# Reading a minibinder interface on a ricin B lectin domain

A glutamate stands out at this binding site, holding a negative charge on the same strand as a hydrophobic leucine and valine. It belongs to the target, a ricin B lectin domain-containing protein from Streptomyces.

Target sequence: MGFQDGSYRIRNVDSGLVLQLEGASRVRVGPDGPPAPAAARRWRVSAVHSGGGVFHVVSEDNGRRLDVANASTESGARVQVWRANAFGAQEWLVERHLDDPGVVSLVACISGLPLEADGEGRVRQGEDTDSPSQWWRLEPV

The starting minibinder, 65 residues long: RSRNQEKISFRTPDAEYEIRRLLADGGTAYNIERRDADGTHRLFLFFDRDGRLVGVERVFQPAAR

Computed backbone of the complex, before any changes:
């Protein structure tokens, strides 16, 4: 079933932590609660194509889009929020998990690499390792 | 299992290609990458569950100087 446009919490399967904005541009995972403001933990997910599975992911705190820094195609490149632009680093394919339809990968269209979180809560695009750190739940709010 | 791991890679004299099939939200997507002297070209084709093409995304990243 397709994901509807709307507001979501975006939870990492490995840690249970949620994607959140810190400051103007920094994205990390952290607890689903204080000290992060609720708006910094909410993301507006909106389809680029009807039924195509590609979305913009927009912070409800400041309206900026989830963005691969410097429009990098490389593994390990930092993911941030940034103003809307046409560099191609702000489109995310929601790829369904084979065995669990509630779980997805968020694939950066610029690189073909999935969004991942590390043990320090940093968020980046990385080589596909088939690991829960690269798996997410989009939870409607 | 998590992600679909299907891919095909091949080379021509002037480019490298990689085609990856992805289980998109509700359908299937193909990520077609061509790397050549000018840079990296990426084409996503998005198909719905009935096999209809519903979207295309093209990305070009110029080669570093």
């Amino acid at each position: 079933m397709g994901f509807q446009d709307g507001s979501y919490r975006i939870r990492n399967v490995d840690s249970g932590l949620v994607l959140q904005l810190e400051g103007a541009s920094r994205v990390r995972v952290g607890p689903d609660g204080p000290p992060a403001p609720a708006a910094a933990r909410r993301w507006r997910v909106s389809a680029v194509h009807s039924g195509g599975g590609v979305f913009h992911v927009v912070s409800e705190d400041n309206g900026r889009r989830l963005d691969v820094a410097n429009a990098s195609t490389e593994s390990g490149a930092r993911v941030q929020v940034w103003r809307a632009n046409a560099f191609g680093a702000q489109e995310w394919l929601v790829e369904r998990h084979l065995d669990d339809p509630g779980v997805v990968s968020l694939v950066a269209c610029i690189s073909g690499l999935p969004l991942e979180a590390d043990g320090e809560g940093r968020v980046r695009q990385g080589e596909d390792t088939d690991s829960p750190s690269q798996w997410w739940r989009l939870e409607p709010v | 299992r998590s992600r679909n791991q299907e891919k095909i890679s091949f080379r021509t004299p002037d480019a490298e290609y990689e085609i990856r099939r992805l289980l998109a939200d509700g359908g299937t997507a193909y990520n077609i990458e061509r790397r050549d002297a000018d840079g990296t070209h990426r084409l996503f084709l998005f198909f719905d569950r009935d096999g209809r093409l519903v979207g295309v995304e093209r990305v070009f990243q110029p080669a570093a100087r």

All structures and binding effects described here are computed, not measured. Every mutation is in the binder, and each mutant is compared with the working design, the best one so far.

## 1. Gln61Thr

What happens when Gln61, on the binder's fifth strand, becomes threonine?

Prediction: The modelled interface deteriorates. Gln61 hydrogen-bonds to target Thr73 and rests against it. Threonine is shorter and branched, but the mutant cannot be placed reliably on the target, so the cause remains uncertain. Glutamine stays.

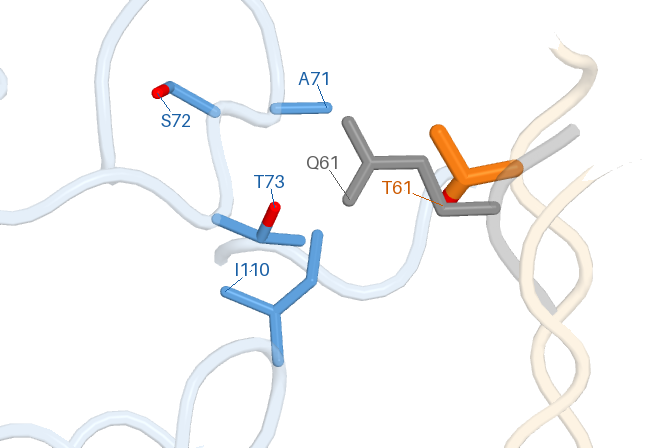
Gln61Thr near target Thr73 and Ile110, with the old side chain gray, the new one orange and target residues blue. Dashes in these pictures mark polar contacts in a single prediction; a bond that most other predictions lack is treated as absent in the text.

## 2. Leu23Gln

How does polar glutamine fare in place of Leu23 on the binder's second strand?

Prediction: Predicted binding is essentially unchanged. Leu23 touches target Leu98 and shares a backbone hydrogen bond with target Arg96, whereas glutamine only grazes target Leu93 and Glu95. The old contacts appear dispensable, but with no gain the working design keeps leucine.

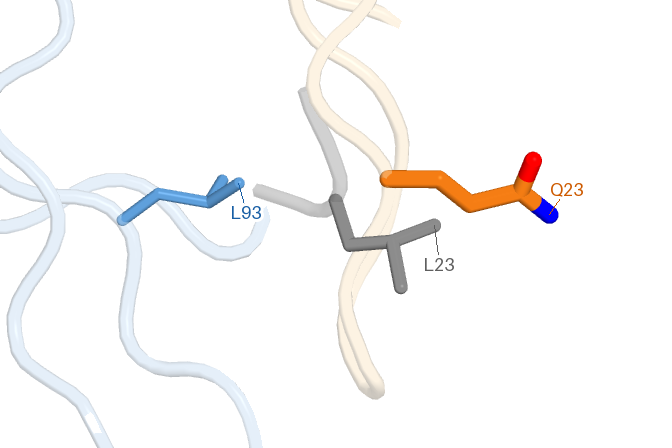
Leu23Gln beside target Leu93, with the old binder overlaid on the new pose.

## 3. Leu22Arg

What does a positive charge do on the same strand, through Leu22Arg?

Prediction: The modelled interface improves. Arginine preserves leucine's packing against target Leu93 and Glu95, adding a salt bridge to Glu95 and a hydrogen bond to the backbone of target Gly112. Its hydrocarbon stem probably stands in for leucine while its charged tip serves the polar neighbours. Binder Gln5 also gains a hydrogen bond to target Glu95. Leu22Arg is carried forward.

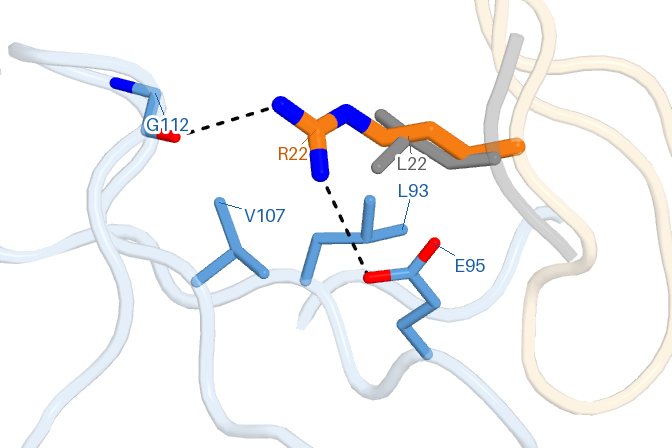
Leu22Arg among target Leu93, Glu95, Val107 and Gly112.

## 4. Asp25Glu, Val54Leu and Gln61Lys

What follows when the loop mutation Asp25Glu joins Val54Leu and Gln61Lys on the fifth strand?

Prediction: Predicted binding is reduced. Binder Glu25 keeps aspartate's hydrogen bonds to target Phe3 and Val94, loses that to Gly53 and adds a salt bridge to Arg96. Binder Leu54 holds target His49 but drops Gly51. Binder Lys61 trades hydrogen bonds to target Thr73 and Glu74 for a salt bridge with Glu74. New charge pairs evidently do not guarantee a gain, though no single mutation can be blamed. None is kept.

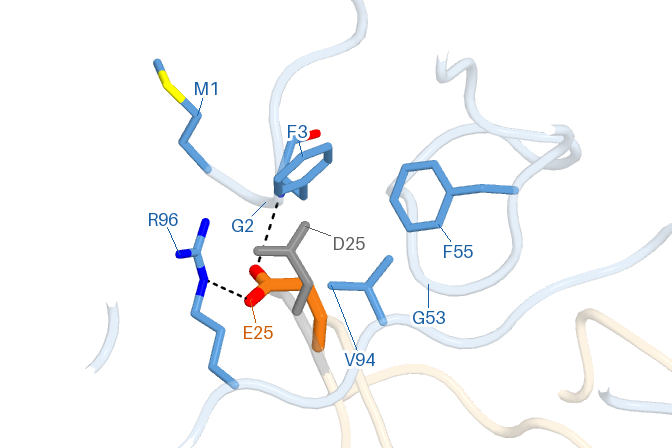
Asp25Glu near target Phe3, Gly53, Val94 and Arg96.

## 5. Asp25Val

Suppose binder Asp25 becomes valine instead: how does the interface respond?

Prediction: Predicted binding is improved. Aspartate's hydrogen bond to the backbone of target Phe3 disappears, but the backbone pairing with target Gly53 and Val94 survives. Valine nestles against target Phe3, Phe55, Val94 and Arg96, a largely hydrophobic patch that plausibly suits it better than a carboxylate. Next door, binder Gly26 gains a backbone hydrogen bond with target Gly52. Asp25Val joins the working design.

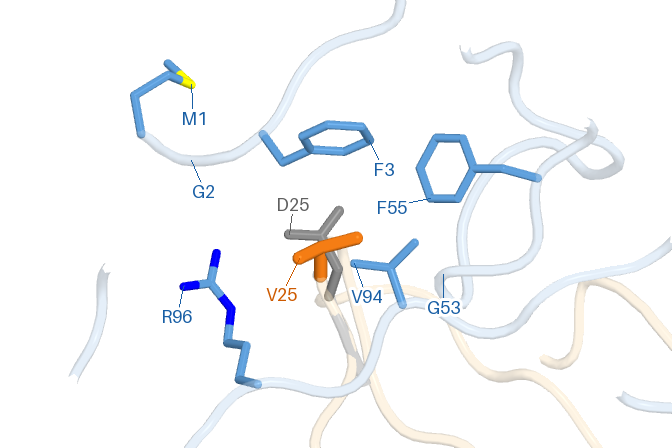
Asp25Val among target Phe3, Phe55, Val94 and Arg96.

## 6. Arg3Leu

What is the effect of Arg3Leu in the binder's N-terminal loop?

Prediction: The modelled interface holds roughly steady. Arg3 forms salt bridges with target Glu95, Asp128 and Asp130, hydrogen-bonds to Ser105 and lies against His97 and Trp135. Leucine merely brushes target Leu98. The contacts do not explain why so much can be lost at so little cost. Arginine remains.

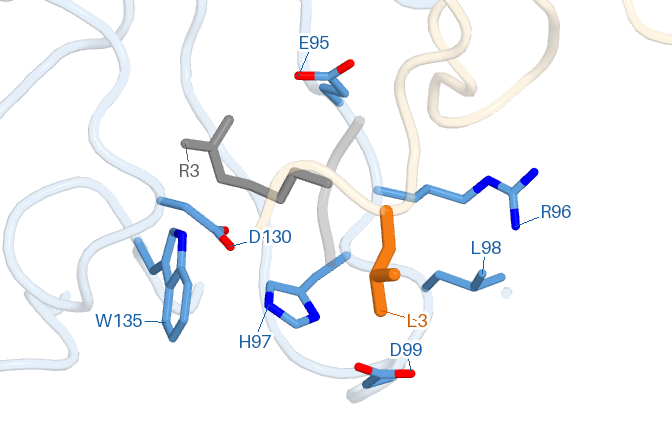
Arg3Leu near target Glu95, His97, Leu98 and Asp130.

## 7. Arg22Pro

How does the binder's second strand respond to proline in place of Arg22?

Prediction: Predicted binding is greatly reduced. Arginine supplies packing against target Leu93, the salt bridge to Glu95 and the hydrogen bond to Gly112, while the mutant has no dependable bound arrangement. Proline lacks both a charge and a backbone amide hydrogen, so it may disturb the strand as well as the contacts. Arg22 stays.

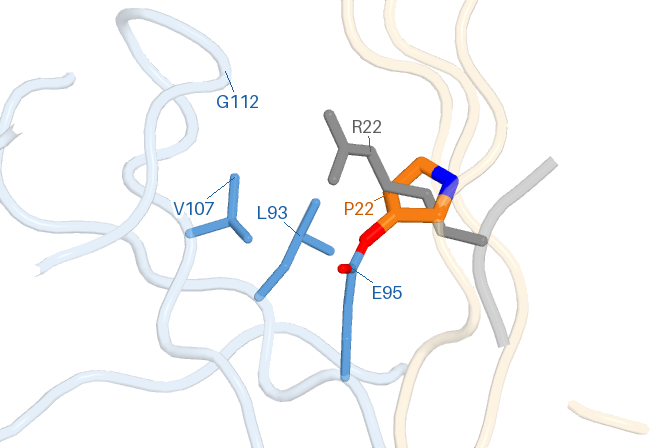
Arg22Pro with target Leu93, Glu95, Val107 and Gly112.

## 8. Ser2Thr

What does the extra methyl group of Ser2Thr do near the binder's N-terminus?

Prediction: Predicted binding is about the same. In the current working design, serine only skims target His97, Leu98, Asp99, Asp130 and Trp135, and threonine is similarly loose. The methyl seems to find nothing to fill, and serine is retained.

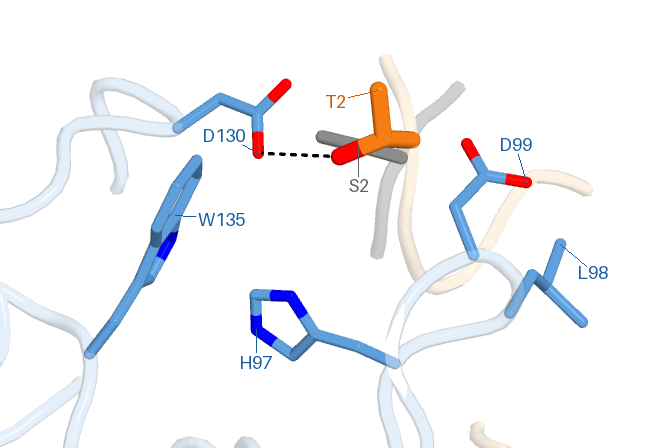
Ser2Thr near target Leu98, Asp99, Asp130 and Trp135.

## 9. Arg3Val

What if binder Arg3 becomes valine?

Prediction: The modelled interface deteriorates sharply. Valine touches target Glu95 but forms none of arginine's salt bridges. That alone cannot be the explanation, since leucine loses them too. Here binder Gly26 also loses its hydrogen bond to target Gly52, and binder Phe46 parts from target His49 and Gly52, which may reflect a wider disturbance. The mutation is dropped.

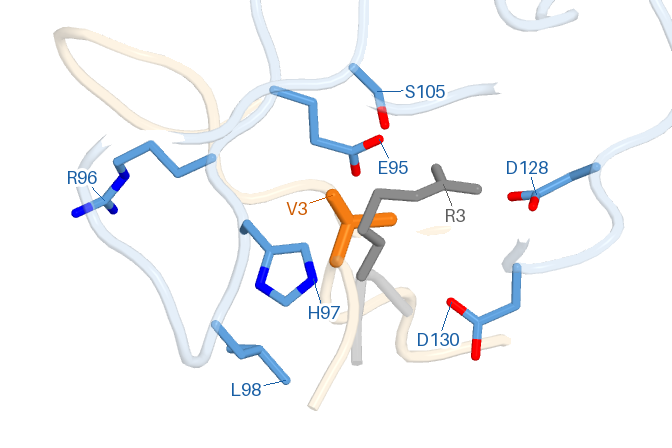
Arg3Val near target Glu95, Ser105, Asp128 and Asp130.

## 10. Arg42Lys

On the binder's fourth strand, how does lysine compare with Arg42?

Prediction: Predicted binding is reduced. Arginine hydrogen-bonds to the backbones of target Ile110 and Ser111 and leans on Ser111, while lysine retains only the hydrogen bond to Ser111. With the charge conserved, the difference probably lies in arginine's broad tip, which can span neighbouring carbonyls. The working design keeps Arg42.

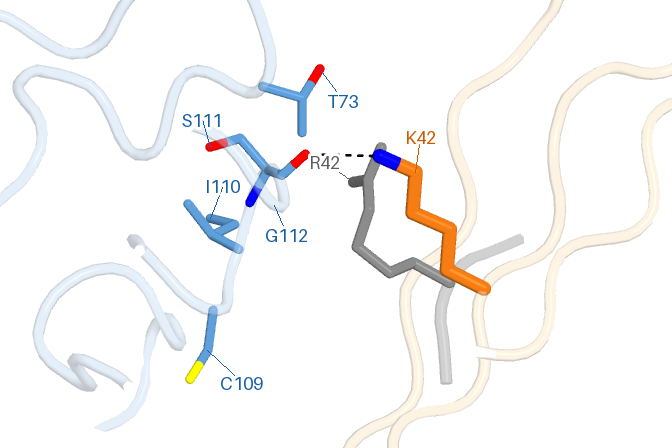
Arg42Lys beside target Thr73, Ile110 and Ser111.

## 11. Gly55Phe

What happens when Gly55Phe puts an aromatic ring on the binder's fifth strand?

Prediction: The modelled interface improves. Glycine scarcely reaches target His49, whereas phenylalanine lies against target Val48, Val54 and Glu91, probably covering nonpolar surface that was going unused. The binder also shifts: its Asn31 and Arg42 gain hydrogen bonds to target Cys109 and Thr73 respectively, while backbone bonds to target Arg96 and Gly53 are lost. Gly55Phe is carried forward.

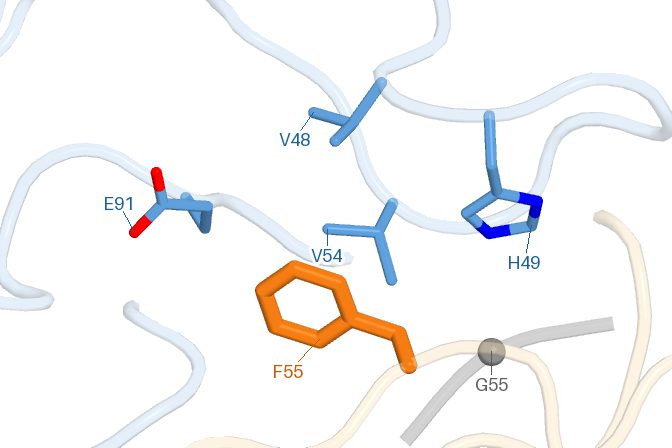
Gly55Phe with target Val48, His49, Val54 and Glu91.

## 12. Arg22Lys, Asn31Leu and Phe55Met

How do Arg22Lys, Asn31Leu and Phe55Met, on the second, third and fifth strands, act together?

Prediction: Predicted binding is strongly reduced. Binder Lys22 keeps arginine's packing and its salt bridge to target Glu95, but loses the links to target Asp128 and Gly112. Binder Leu31 gives up the hydrogen bond to the target's Cys109 backbone. Binder Met55 meets target His49 and Val54, leaving Val48 and Glu91. Any of these losses could contribute, and all three mutations are discarded.

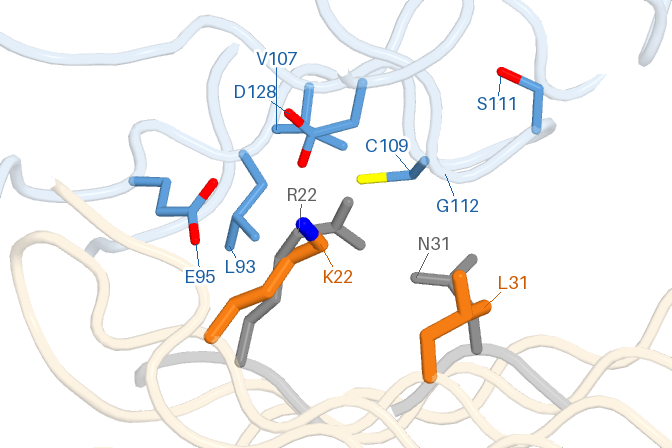
Arg22Lys and Asn31Leu near target Glu95, Cys109, Gly112 and Asp128.

## 13. Phe44Ile, Phe46Thr and Arg58Phe

What comes of combining Phe44Ile and Phe46Thr on the fourth strand with Arg58Phe on the fifth?

Prediction: The modelled interface deteriorates severely. Binder Phe44 covers target Val54, Cys109 and Ile110, of which isoleucine reaches only Cys109. Binder Phe46 covers target His49, Gly53, Val54 and Leu93, where threonine makes only glancing contact. Binder position 58 hardly engages either way. Lost aromatic packing is the likeliest cause, although the mutations are not separated. The working design stands.

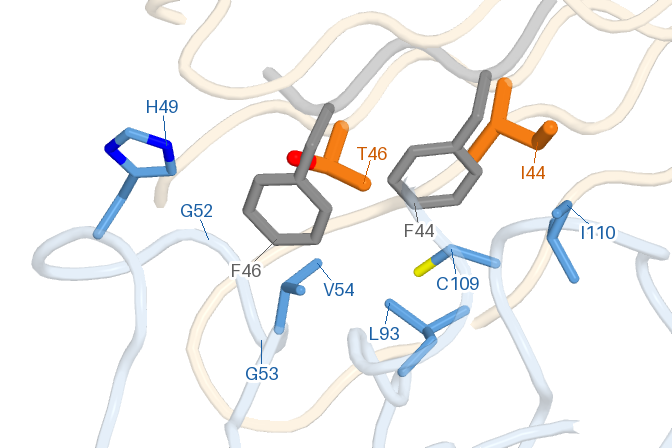
Phe46Thr and Phe44Ile near target His49, Val54, Leu93, Cys109 and Ile110.

## 14. Arg22Leu, Asn31Gln and Phe55Glu

What if the reversion Arg22Leu comes with Asn31Gln and Phe55Glu?

Prediction: Predicted binding is reduced by a wide margin. The binder shifts, and its Leu22 touches target Leu93 and Glu95 without arginine's polar links. Binder Gln31 misses the target's Cys109 backbone. Binder Glu55 hydrogen-bonds to the backbones of target Gly53 and Val54 but abandons Val48 and Glu91. A carboxylate may be costly on this partly hydrophobic surface, though its share cannot be isolated. Nothing is carried forward.

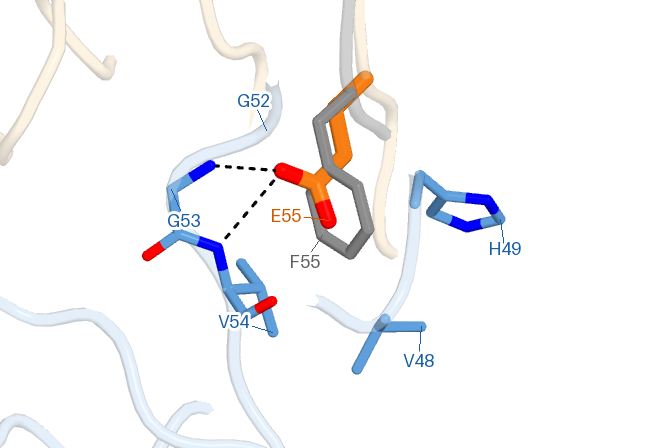
Phe55Glu near target Val48, His49, Gly53 and Val54, with the old binder overlaid on the new pose.

## 15. Arg42Tyr, Phe46Trp and Val54Lys

How does a mutant with Arg42Tyr and Phe46Trp on the fourth strand and Val54Lys on the fifth fare?

Prediction: The modelled interface deteriorates greatly. Each new side chain keeps its predecessor's partners, with tyrosine adding target Ile110 and lysine a hydrogen bond to target Ser50. Elsewhere, binder Val25 loses target Phe55, and binder Gln61 its hydrogen bond to target Thr73. These modest changes do not account for so large a decline. The mutant is set aside.

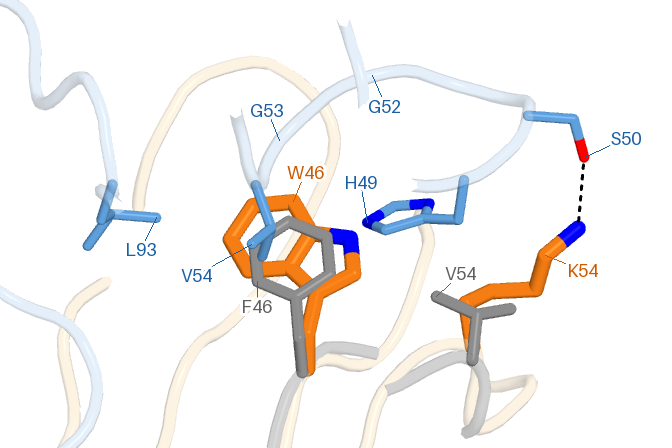
Phe46Trp and Val54Lys near target His49, Ser50, Val54 and Leu93.

## 16. Ser2Pro

What does proline do in place of Ser2 in the binder's N-terminal loop?

Prediction: Predicted binding is reduced. Serine now pairs with the backbone of target Leu98 and hydrogen-bonds to target Asp130 through both backbone and side chain. Proline only grazes Leu98, and binder Arg3 loses its salt bridge to target Glu95. Since threonine was tolerated earlier, proline's rigidity or lack of hydrogen-bond donors may be responsible. Serine stays.

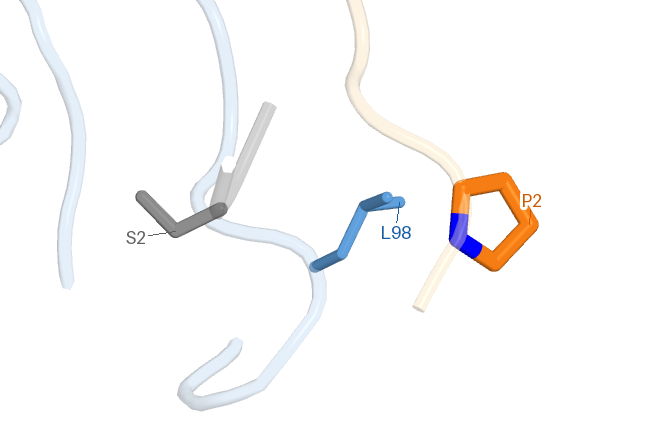
Ser2Pro beside target Leu98, with the old binder overlaid on the new pose.

## 17. Arg1Val, Val54Met and Arg58Lys

What results from Arg1Val at the N-terminus, together with Val54Met and Arg58Lys on the fifth strand?

Prediction: The modelled interface deteriorates. Binder Arg1 rests on target Asp130, while valine only brushes target Asp99. Binder Met54 keeps contact with target His49, and Lys58, much like arginine, has no steady partner. Binder Val25 and Phe44 lose target Phe55 and Ile110 respectively, but no single cause is evident. These mutations are not kept.

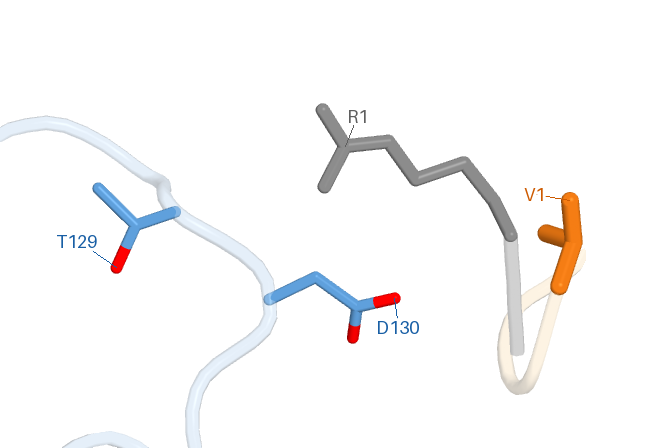
Arg1Val near target Thr129 and Asp130.

## 18. Lys7Glu, Val59Ser and Gln61Ser

What happens when Lys7Glu on the first strand accompanies Val59Ser and Gln61Ser on the fifth?

Prediction: Predicted binding is improved. Binder position 7 has no stable target contact before or after, and binder Ser59 sits against target Ile110 as valine does. Binder Ser61 gives up the hydrogen bond to target Thr73. The contacts offer no clear reason for the gain, and no one mutation can be credited. All three enter the working design.

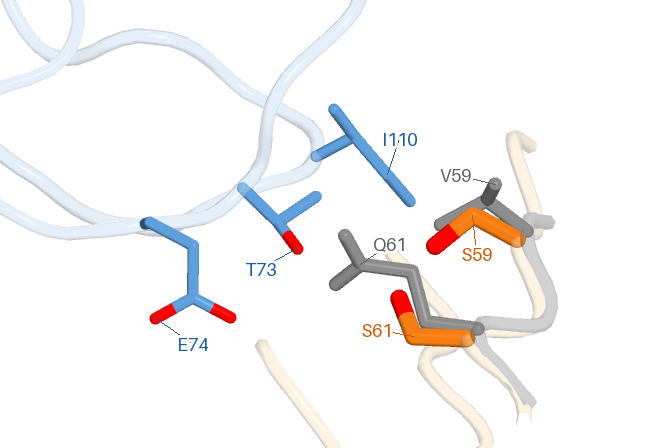
Val59Ser and Gln61Ser near target Thr73, Glu74 and Ile110.

## What this target wants from a binder

The best design overall carries Lys7Glu, Leu22Arg, Asp25Val, Gly55Phe, Val59Ser and Gln61Ser. Its predicted binding is greatly improved over the start, and its interface is modelled with confidence.

Final sequence: RSRNQEEISFRTPDAEYEIRRRLAVGGTAYNIERRDADGTHRLFLFFDRDGRLVFVERSFSPAAR

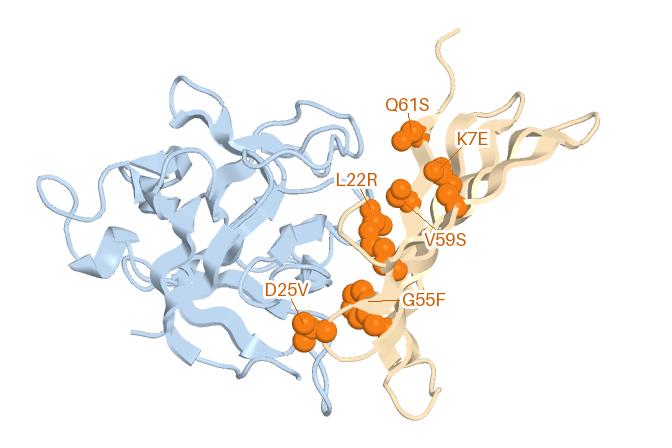
The whole final complex, with the target pale blue, the binder pale orange and side chains that differ from the start as orange spheres.

The predictions favor a hydrophobic centre. Binder Phe44, Phe46 and Phe55 cover the surface formed by target Val48, Val54, Leu93, Cys109 and Ile110. At binder position 25, valine is preferred to aspartate against target Phe3 and Phe55, with the backbone paired to target Val94.

Around that centre, they favor arginine at binder position 22, joining target Leu93, Glu95 and Gly112, and arginine over lysine at position 42. Binder Asn31 bonds to the target's Cys109 backbone, while binder Ser2 and Arg3 engage the acidic patch around target Asp130. There is some latitude: threonine at 2, leucine at 3 and glutamine at 23 are each tolerated.

The predictions argue against proline at binder positions 2 and 22, valine at 3 and threonine at 61. They also disfavor every tested combination that replaces one of the central phenylalanines, even those that add hydrogen bonds.